Engineer: The target is an acyl carrier protein from Sporichthya: MTTDARISADAEVLDVVRRLITEVVGEEYLLDLEIGRETSFEDDLEMESIEFVKFGSRLTAHYGGGVDFAAFLADKDLDEIIEMRVGTVVDYVIAATS

The starting binder is a nanobody: QVQLVESGGGSVQAGGSLRLSCAASGNTFSIDTMGWFRQAPGKEREGVAALIVIDGAGYYADSVKGRFTVSLDNAKNTVYLQMNSLKPEDTALYYCAANVGGPFFSMYRTGKPDYWGQGTQVTVSA

The predicted pose of the binder on its target:
């Protein structure tokens, strides 16, 4: 994958992830928050467990068989999940769909 | 109000297994995360395993992954910790913990769950 193709895929996937987060959390919660690669699911978005599960389901449904968010999380230890940022999910999706 | 009661602790030789139980009572419908912490002598309390109640998914500290399994019996409001291949360094007081709402896994990040059990001792001999 070339550098320009990766930059384009990064932007496209980030845009999808941003939209899915917004659908789950609600637009009103995000008025003062710009979601980027460095945004933390725990600290910045303050996602509840049900929202995080919903987000994972929507992500899997959007990208299909190459993406399995539950399996992705199962490979992580607790500390990795607690500190997870949006960019980690974007990187996973790019890897799983390329 | 939620009350958590642990059981199943004891002494076992290295390589053995134990199963801890944590029975939840009271307003349990509001619990969204349950799990286990442990504190070894002279060490800080640390997260061991977490369970998301809505889907039953379990997550683990690196030190126990592959050896410990957390699970939930919804009918009994009881979470279990199956501990296999036990090592002397697993010796600790094990605490059940639960959160009601709030950020996902915040009790592990902060070390401050909404509810604690009383703790049950696990001792693993060399």
């Amino acid at each position: 994958m070339t550098t320009d193709a990766r930059i384009s895929a990064d932007a496209e996937v980030l845009d999808v992830v941003r939209r899915l987060i917004t659908e789950v959390v609600g637009e009103e919660y995000l008025l003062d928050l710009e979601i980027g690669r460095e945004t933390s699911f725990e600290d910045d978005l303050e996602m509840e467990s049900i929202e995080f599960v919903k987000f994972g389901s929507r992500l899997t449904a959007h990208y299909g068989g190459g993406v399995d968010f539950a399996a992705f999380l199962a490979d992580k230890d607790l500390d990795e999940i607690i500190e997870m940022r949006v960019g980690t999910v974007v990187d996973y999706v790019i890897a799983a769909t390329s | 109000q939620v009350q958590l009661v642990e059981s199943g602790g004891g002494s076992v030789q290295a390589g053995g297994s134990l199963r801890l139980s944590c029975a939840a009572s009271g307003n349990t419908f509001s619990i969204d995360t349950m799990g286990w912490f442990r504190q070894a002598p002279g060490k800080e309390r640390e997260g061991v395993a977490a369970l998301i109640v809505i889907d039953g998914a379990g997550y683990y500290a690196d030190s126990v992954k592959g050896r410990f399994t957390v699970s939930l019996d919804n009918a009994k409001n009881t979470v279990y910790l199956q501990m296999n291949s036990l090592k002397p360094e697993d010796t600790a007081l094990y605490y059940c913990a639960a959160n009601v709402g709030g950020p996902f896994f915040s009790m592990y990040r902060t070390g401050k769950p909404d509810y604690w059990g009383q703790g049950t001792q696990v001792t693993v001999s060399a």

Where do they meet?

Analyst: The nanobody's CDR3 loop lies across the target's hydrophobic Phe52, Leu78, Ile81 and Ile82, beside acidic Glu42, Asp43 and Glu46. CDR2 and the framework add contacts nearby. Numbering runs sequentially along each chain, without an antibody scheme. All structures and outcomes here are computed predictions of the interface, not measurements.

Engineer: Take Y108F in the binder's CDR3. Tyr108 rests on the target's Leu78.

Analyst: That is predicted to improve binding, and it becomes the baseline, the best design so far. Phe108 keeps the contact, and a ring without a hydroxyl may suit leucine better. The binder's Thr33 also gains a hydrogen bond to the target's Ser49, and its Phe104 reaches the target's Met47.

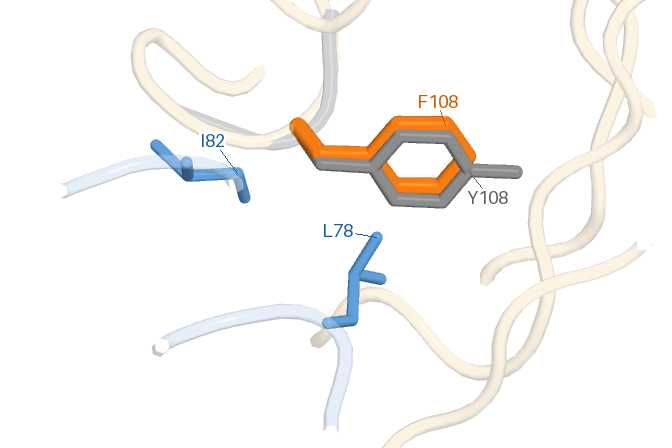
Y108F near the target's Leu78 and Ile82, with the old side chain gray, the new one orange and target residues blue. Here and below, any dashes link polar atoms that lie close in one sampled model; the text follows the consensus of the predictions, so the two can differ.

Engineer: What about F105H+S106Y? Phe105 sits against the target's Leu78 and Ile81 and hydrogen-bonds through its backbone to Glu42, which Ser106 only grazes.

Analyst: This design is predicted to bind far worse, with no reliable pose. Polar histidine may suit the hydrophobic patch poorly, or tyrosine may crowd the loop.

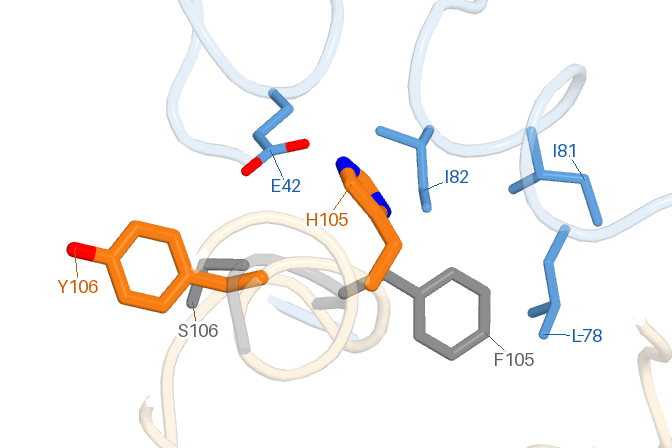
F105H+S106Y beside the target's Glu42, Leu78, Ile81 and Ile82.

Engineer: And F104M+F105L? Phe104 touches the target's Met47, Ser49, Phe52 and Ile81, and Phe105 covers Leu78 and Ile81.

Analyst: The pair is predicted to improve binding and joins the baseline. Met104 keeps a backbone hydrogen bond to Met47 but packs only against Ser49 and Phe52. Leu105 adds Ile82, while the binder's Thr33 loses its bond. Flexible aliphatic chains may fit better than two rings, though neither swap can take sole credit.

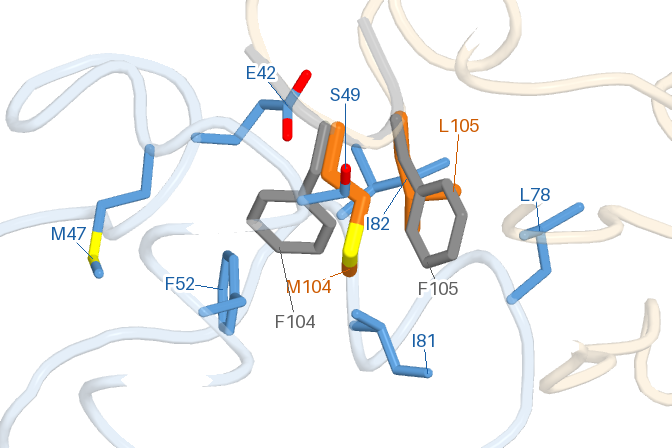
F104M+F105L among the target's Met47, Phe52, Leu78, Ile81 and Ile82.

Engineer: How does D32Y+R109S fare? Asp32, in CDR1, brushes the target's Ser49. Arg109 forms salt bridges with Glu42 and Asp43 and lies against Ile82.

Analyst: It is predicted to impair binding severely. Tyr32 still only brushes Ser49. Ser109 touches Ile82 and hydrogen-bonds to Glu42, but the salt bridges are gone, which is the likelier cost.

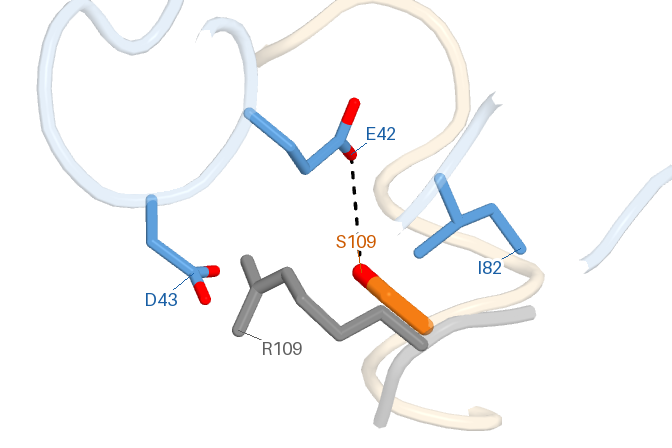
R109S with the target's Glu42, Asp43 and Ile82.

Engineer: Consider Y59V+G102E. Tyr59, in CDR2, contacts the target's Leu73 and Ile81, and Gly102, in CDR3, skims Glu48.

Analyst: The design is predicted to bind much worse. Val59 trades Leu73 for Asp77 and Leu78, while Glu102 brings negative charge near Glu48. The binder's Lys65 loses its bond to the target's Ala74, and Arg109 loses Glu42. Either swap could be responsible.

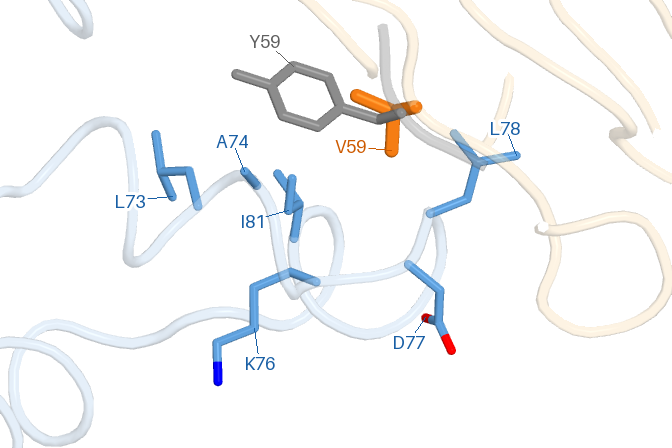
Y59V near the target's Leu73, Asp77, Leu78 and Ile81.

Engineer: What does T110N do? Thr110, in CDR3, has no lasting contact with the target.

Analyst: Predicted binding is essentially unchanged, so the baseline stays. Asn110 makes no lasting contact either, which probably explains it.

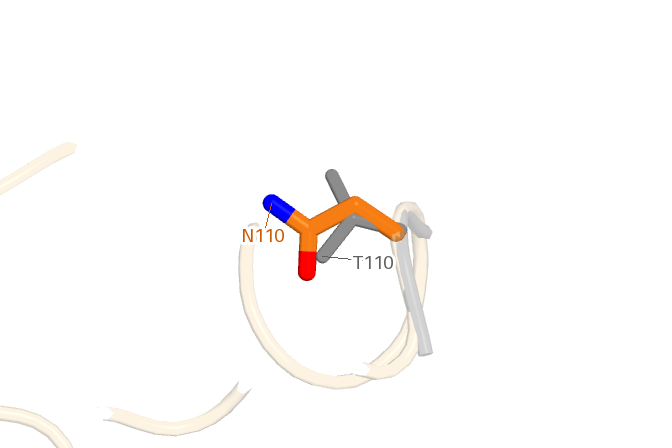
T110N, with no target residue close enough to draw.

Engineer: And L105V? Leu105 spans the target's Leu78, Ile81 and Ile82.

Analyst: That swap is predicted to impair binding sharply. Val105 keeps both isoleucines but loses Leu78, although the binder's Ile54 gains the target's Val53. Valine seems too short to cover the patch.

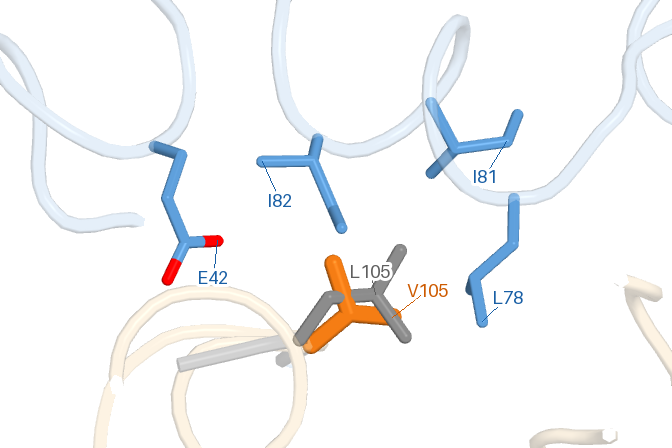
L105V with the target's Glu42, Leu78, Ile81 and Ile82.

Engineer: Take Y59E+P103N. Tyr59 meets the target's Leu73 and Ile81, and Pro103, in CDR3, lies against Glu42 and Glu46.

Analyst: It is predicted to bind far worse, and its placement is uncertain. Glutamate would put charge against hydrophobic residues, and losing proline may loosen the loop.

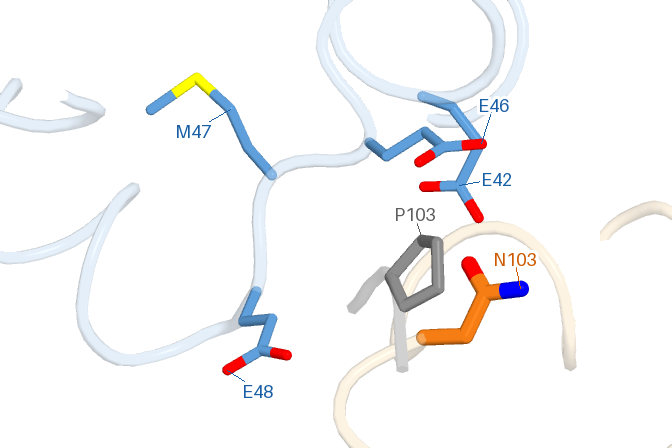
P103N laid onto the baseline's pose, near the target's Glu42, Glu46, Met47 and Glu48.

Engineer: What about G102H+F108V? Gly102 is just within reach of the target's Glu48, and Phe108 leans on Leu78.

Analyst: Together they are predicted to impair binding greatly. His102 grazes Glu48 and Ser49, and Val108 still touches Leu78. The binder's Ile52 and Ile54 gain contacts, but Met104 loses the target's Ser49 and Leu105 loses Leu78, suggesting a shifted loop.

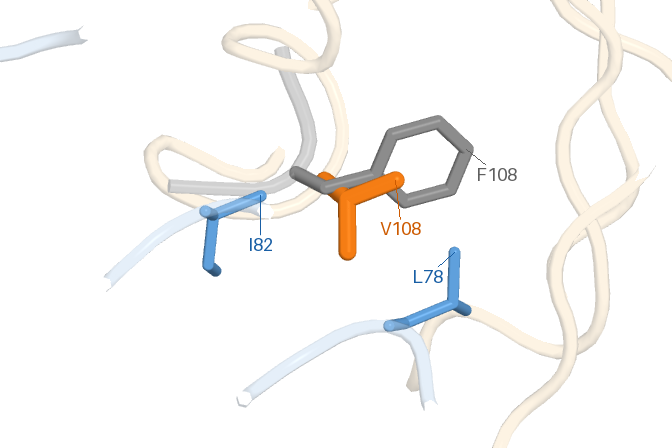
F108V beside the target's Leu78 and Ile82.

Engineer: And S106E? In this baseline, Ser106 hydrogen-bonds through its backbone to the target's Glu42.

Analyst: The design is predicted to bind about equally well and isn't kept. Glu106 makes the same bond, which doesn't need a particular side chain, and that may explain the tolerance.

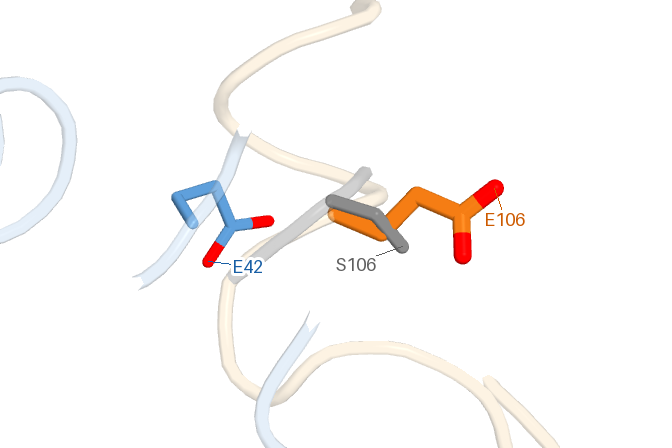
S106E next to the target's Glu42.

Engineer: How about G102D alone, where glycine skims the target's Glu48?

Analyst: It is predicted to bind much worse. Asp102 grazes Glu48 and Ser49. Despite new contacts elsewhere, the binder's Met104 and Leu105 lose the target's Ser49 and Leu78, just as in the His102 design. Charge repulsion may contribute, but that shared pattern suggests a side chain here disturbs the loop.

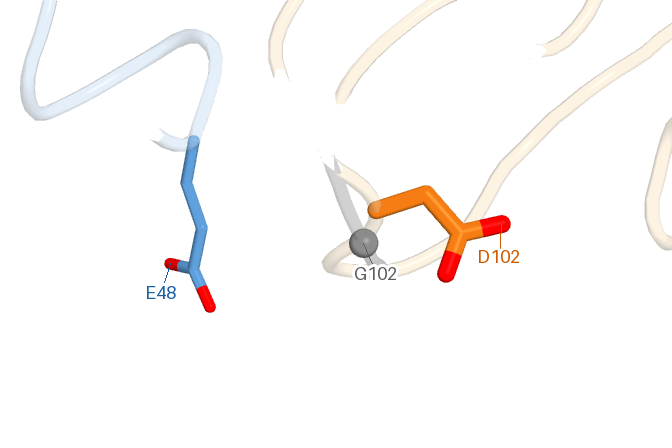
G102D next to the target's Glu48.

Engineer: Take L105F+R109Y. Leu105 covers the target's Leu78, Ile81 and Ile82, and Arg109 pairs with Glu42 and Asp43.

Analyst: This one is predicted to bind worse. Phe105 keeps those contacts and also packs against Glu42. Tyr109 hydrogen-bonds to Glu42 and touches Ile82, but cannot form salt bridges, a plausible source of the loss.

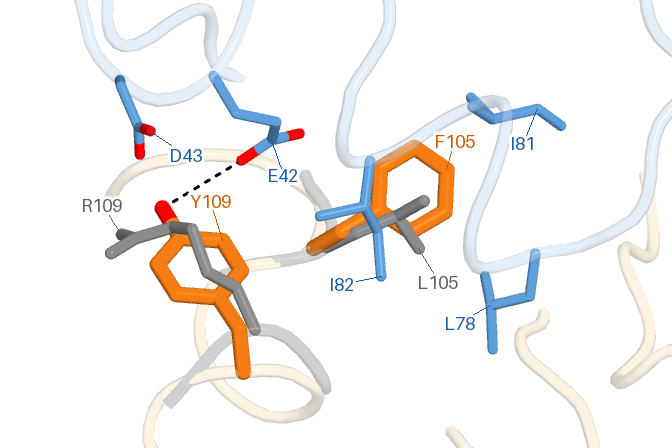
L105F+R109Y with the target's Glu42, Asp43, Leu78, Ile81 and Ile82.

Engineer: And I52V+G102F? The binder's Ile52, in CDR2, lightly touches the target's Ser49, as Gly102 does Glu48.

Analyst: These swaps are predicted to impair binding heavily. Val52 remains marginal, and Phe102 packs against Glu48. The binder's Asp32 gains a bond to Ser49, while its Lys65 loses the one to Ala74. The contacts explain little, but the result fits a preference for glycine at 102.

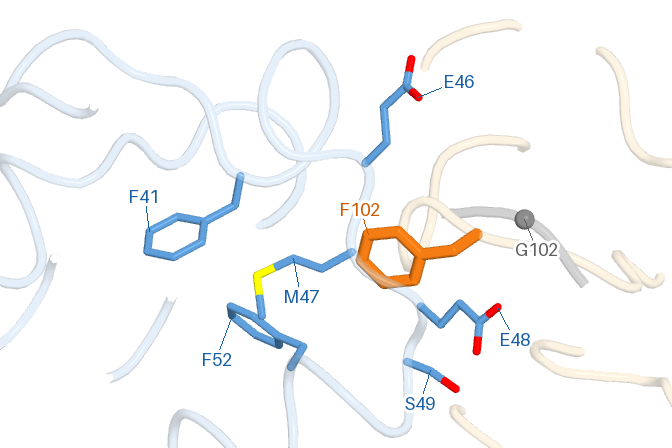
G102F near the target's Glu46, Met47, Glu48 and Ser49.

Engineer: What does D32K+S106G do? Asp32 brushes the target's Ser49, and Ser106 has its backbone bond to Glu42.

Analyst: It is predicted to bind better and becomes the baseline. Lys32 has no lasting contact, and Gly106 keeps the bond, so contacts don't explain the gain. Lysine may complement this acidic target from a distance, or glycine may ease the loop's turn.

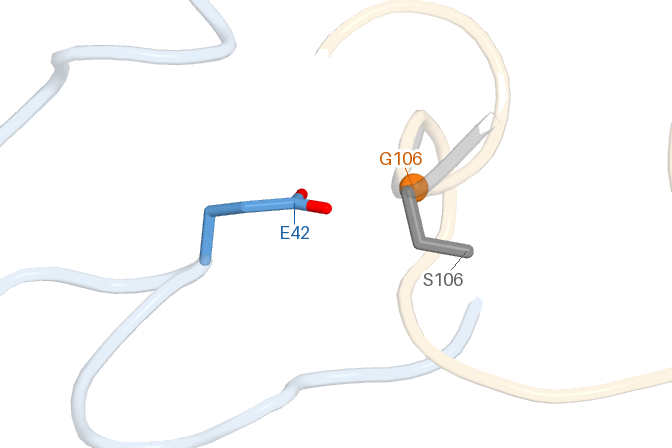
S106G beside the target's Glu42.

Engineer: Consider F108W+R109I. Phe108 rests on the target's Leu78. Arg109 now has one salt bridge, to Asp43, and still touches Ile82.

Analyst: The design is predicted to bind far worse and has no dependable pose. Isoleucine cannot pair with Asp43, and tryptophan may be too bulky.

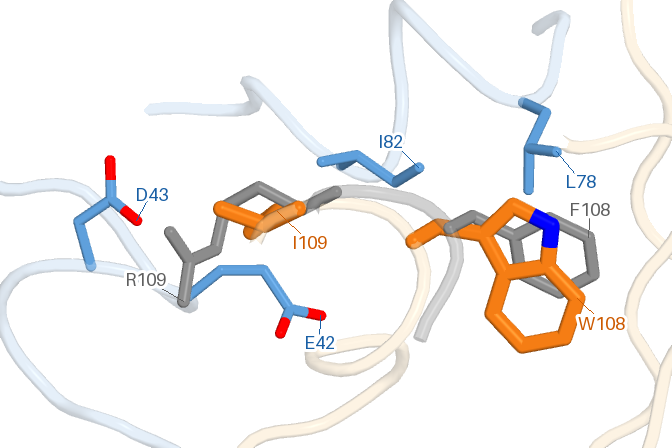
F108W+R109I near the target's Glu42, Asp43, Leu78 and Ile82.

Engineer: And R109Y by itself, at that same contact with the target's Asp43 and Ile82?

Analyst: It is predicted to impair binding severely, again leaving the pose uncertain. This isolates the arginine and supports the idea that its positive charge matters.

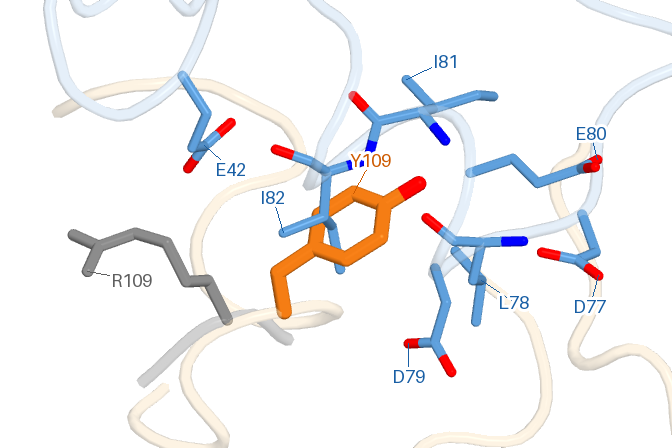
R109Y laid onto the baseline's pose, near the target's Glu42, Leu78 and Ile82.

Engineer: What about M104I+L105A? Met104 packs against the target's Ser49 and Phe52, and Leu105 against Leu78, Ile81 and Ile82.

Analyst: That pair is predicted to bind much worse, with no convincing placement. Alanine is even shorter than valine and probably leaves the patch uncovered. Branched isoleucine may add to the cost.

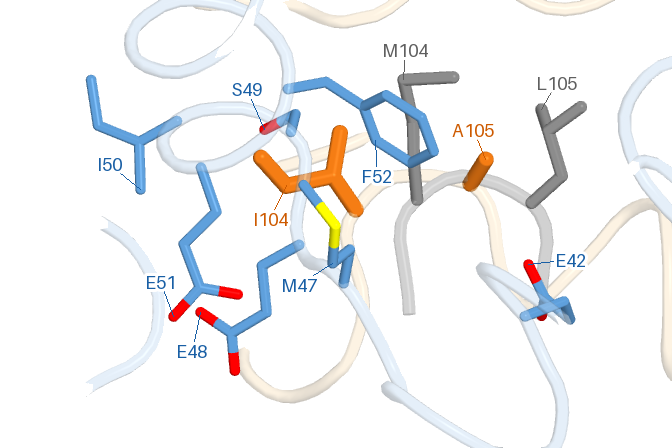
M104I+L105A laid onto the baseline's pose, near the target's Glu42, Met47, Ser49 and Phe52.

Engineer: And M104L+G106S? Met104 touches the target's Ser49 and Phe52 and bonds to the Met47 backbone, while Gly106 bonds to Glu42.

Analyst: It is predicted to impair binding strongly. All those contacts survive, so they offer no explanation. Methionine's unbranched shape or glycine's flexibility could matter, but the design doesn't separate them.

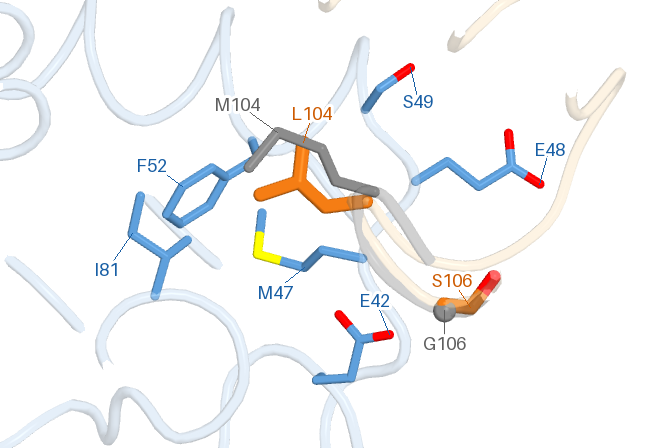
M104L+G106S with the target's Glu42, Met47, Ser49 and Phe52.

Engineer: How does L105Y fare, where leucine covers the target's Leu78, Ile81 and Ile82?

Analyst: It is predicted to bind far worse. Tyr105 touches all three and makes a backbone bond to Glu42, and the binder's Met104 gains the target's Glu48. Covering the patch seems insufficient, perhaps because tyrosine's extra length and hydroxyl fit it poorly.

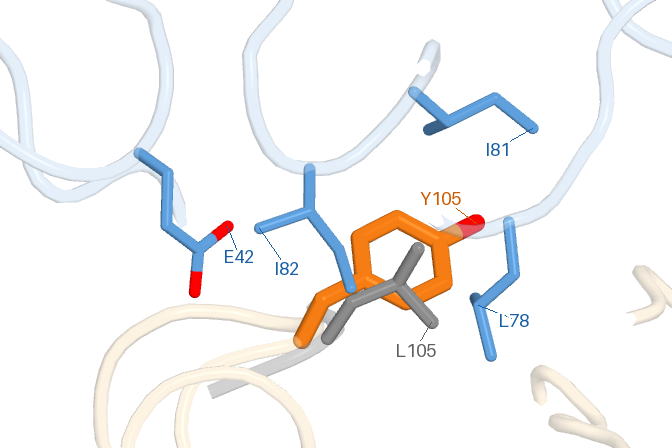
L105Y against the target's Glu42, Leu78, Ile81 and Ile82.

Engineer: Which design is best overall?

Analyst: The one carrying D32K+F104M+F105L+S106G+Y108F, which has a confidently modelled interface and is predicted to bind far better than the start: QVQLVESGGGSVQAGGSLRLSCAASGNTFSIKTMGWFRQAPGKEREGVAALIVIDGAGYYADSVKGRFTVSLDNAKNTVYLQMNSLKPEDTALYYCAANVGGPMLGMFRTGKPDYWGQGTQVTVSA

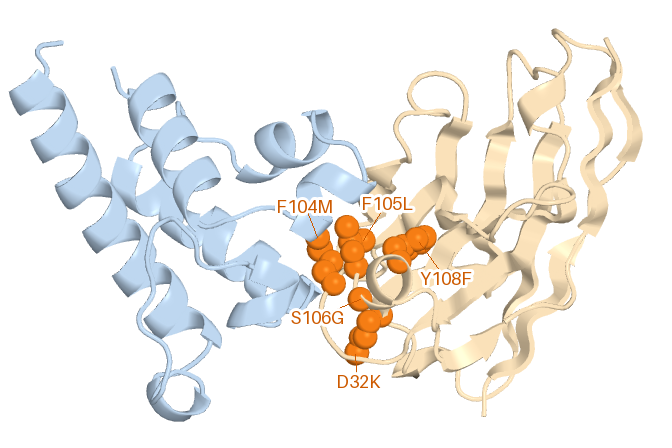
The final complex, with the target pale blue, the binder pale orange and the changed side chains as orange spheres.

Engineer: So what does this target want from a binder?

Analyst: The predictions favor hydrophobic side chains of the right size on the target's Leu78, Ile81 and Ile82, supplied by the binder's Leu105, Phe108 and Tyr59. They favor Arg109 opposite the target's Asp43, and a compact Gly102 near its Glu48. The binder's Met104, against the target's Phe52, and its Lys32 and Gly106 belong to the best design, though each arrives with another swap. Hydrogen bonds involving the backbone complete the interface: the binder's Tyr60, Lys65, Met104 and Gly106 reach the target's Leu78, Ala74 to Lys76, Met47 and Glu42, respectively.

The predictions argue against shortening Leu105 or replacing it with tyrosine, adding a side chain at 102, and removing the charge at 109. Designs replacing Tyr59 also fare poorly, though always alongside another swap. Asparagine at 110 and glutamate at 106 are tolerated without a predicted gain.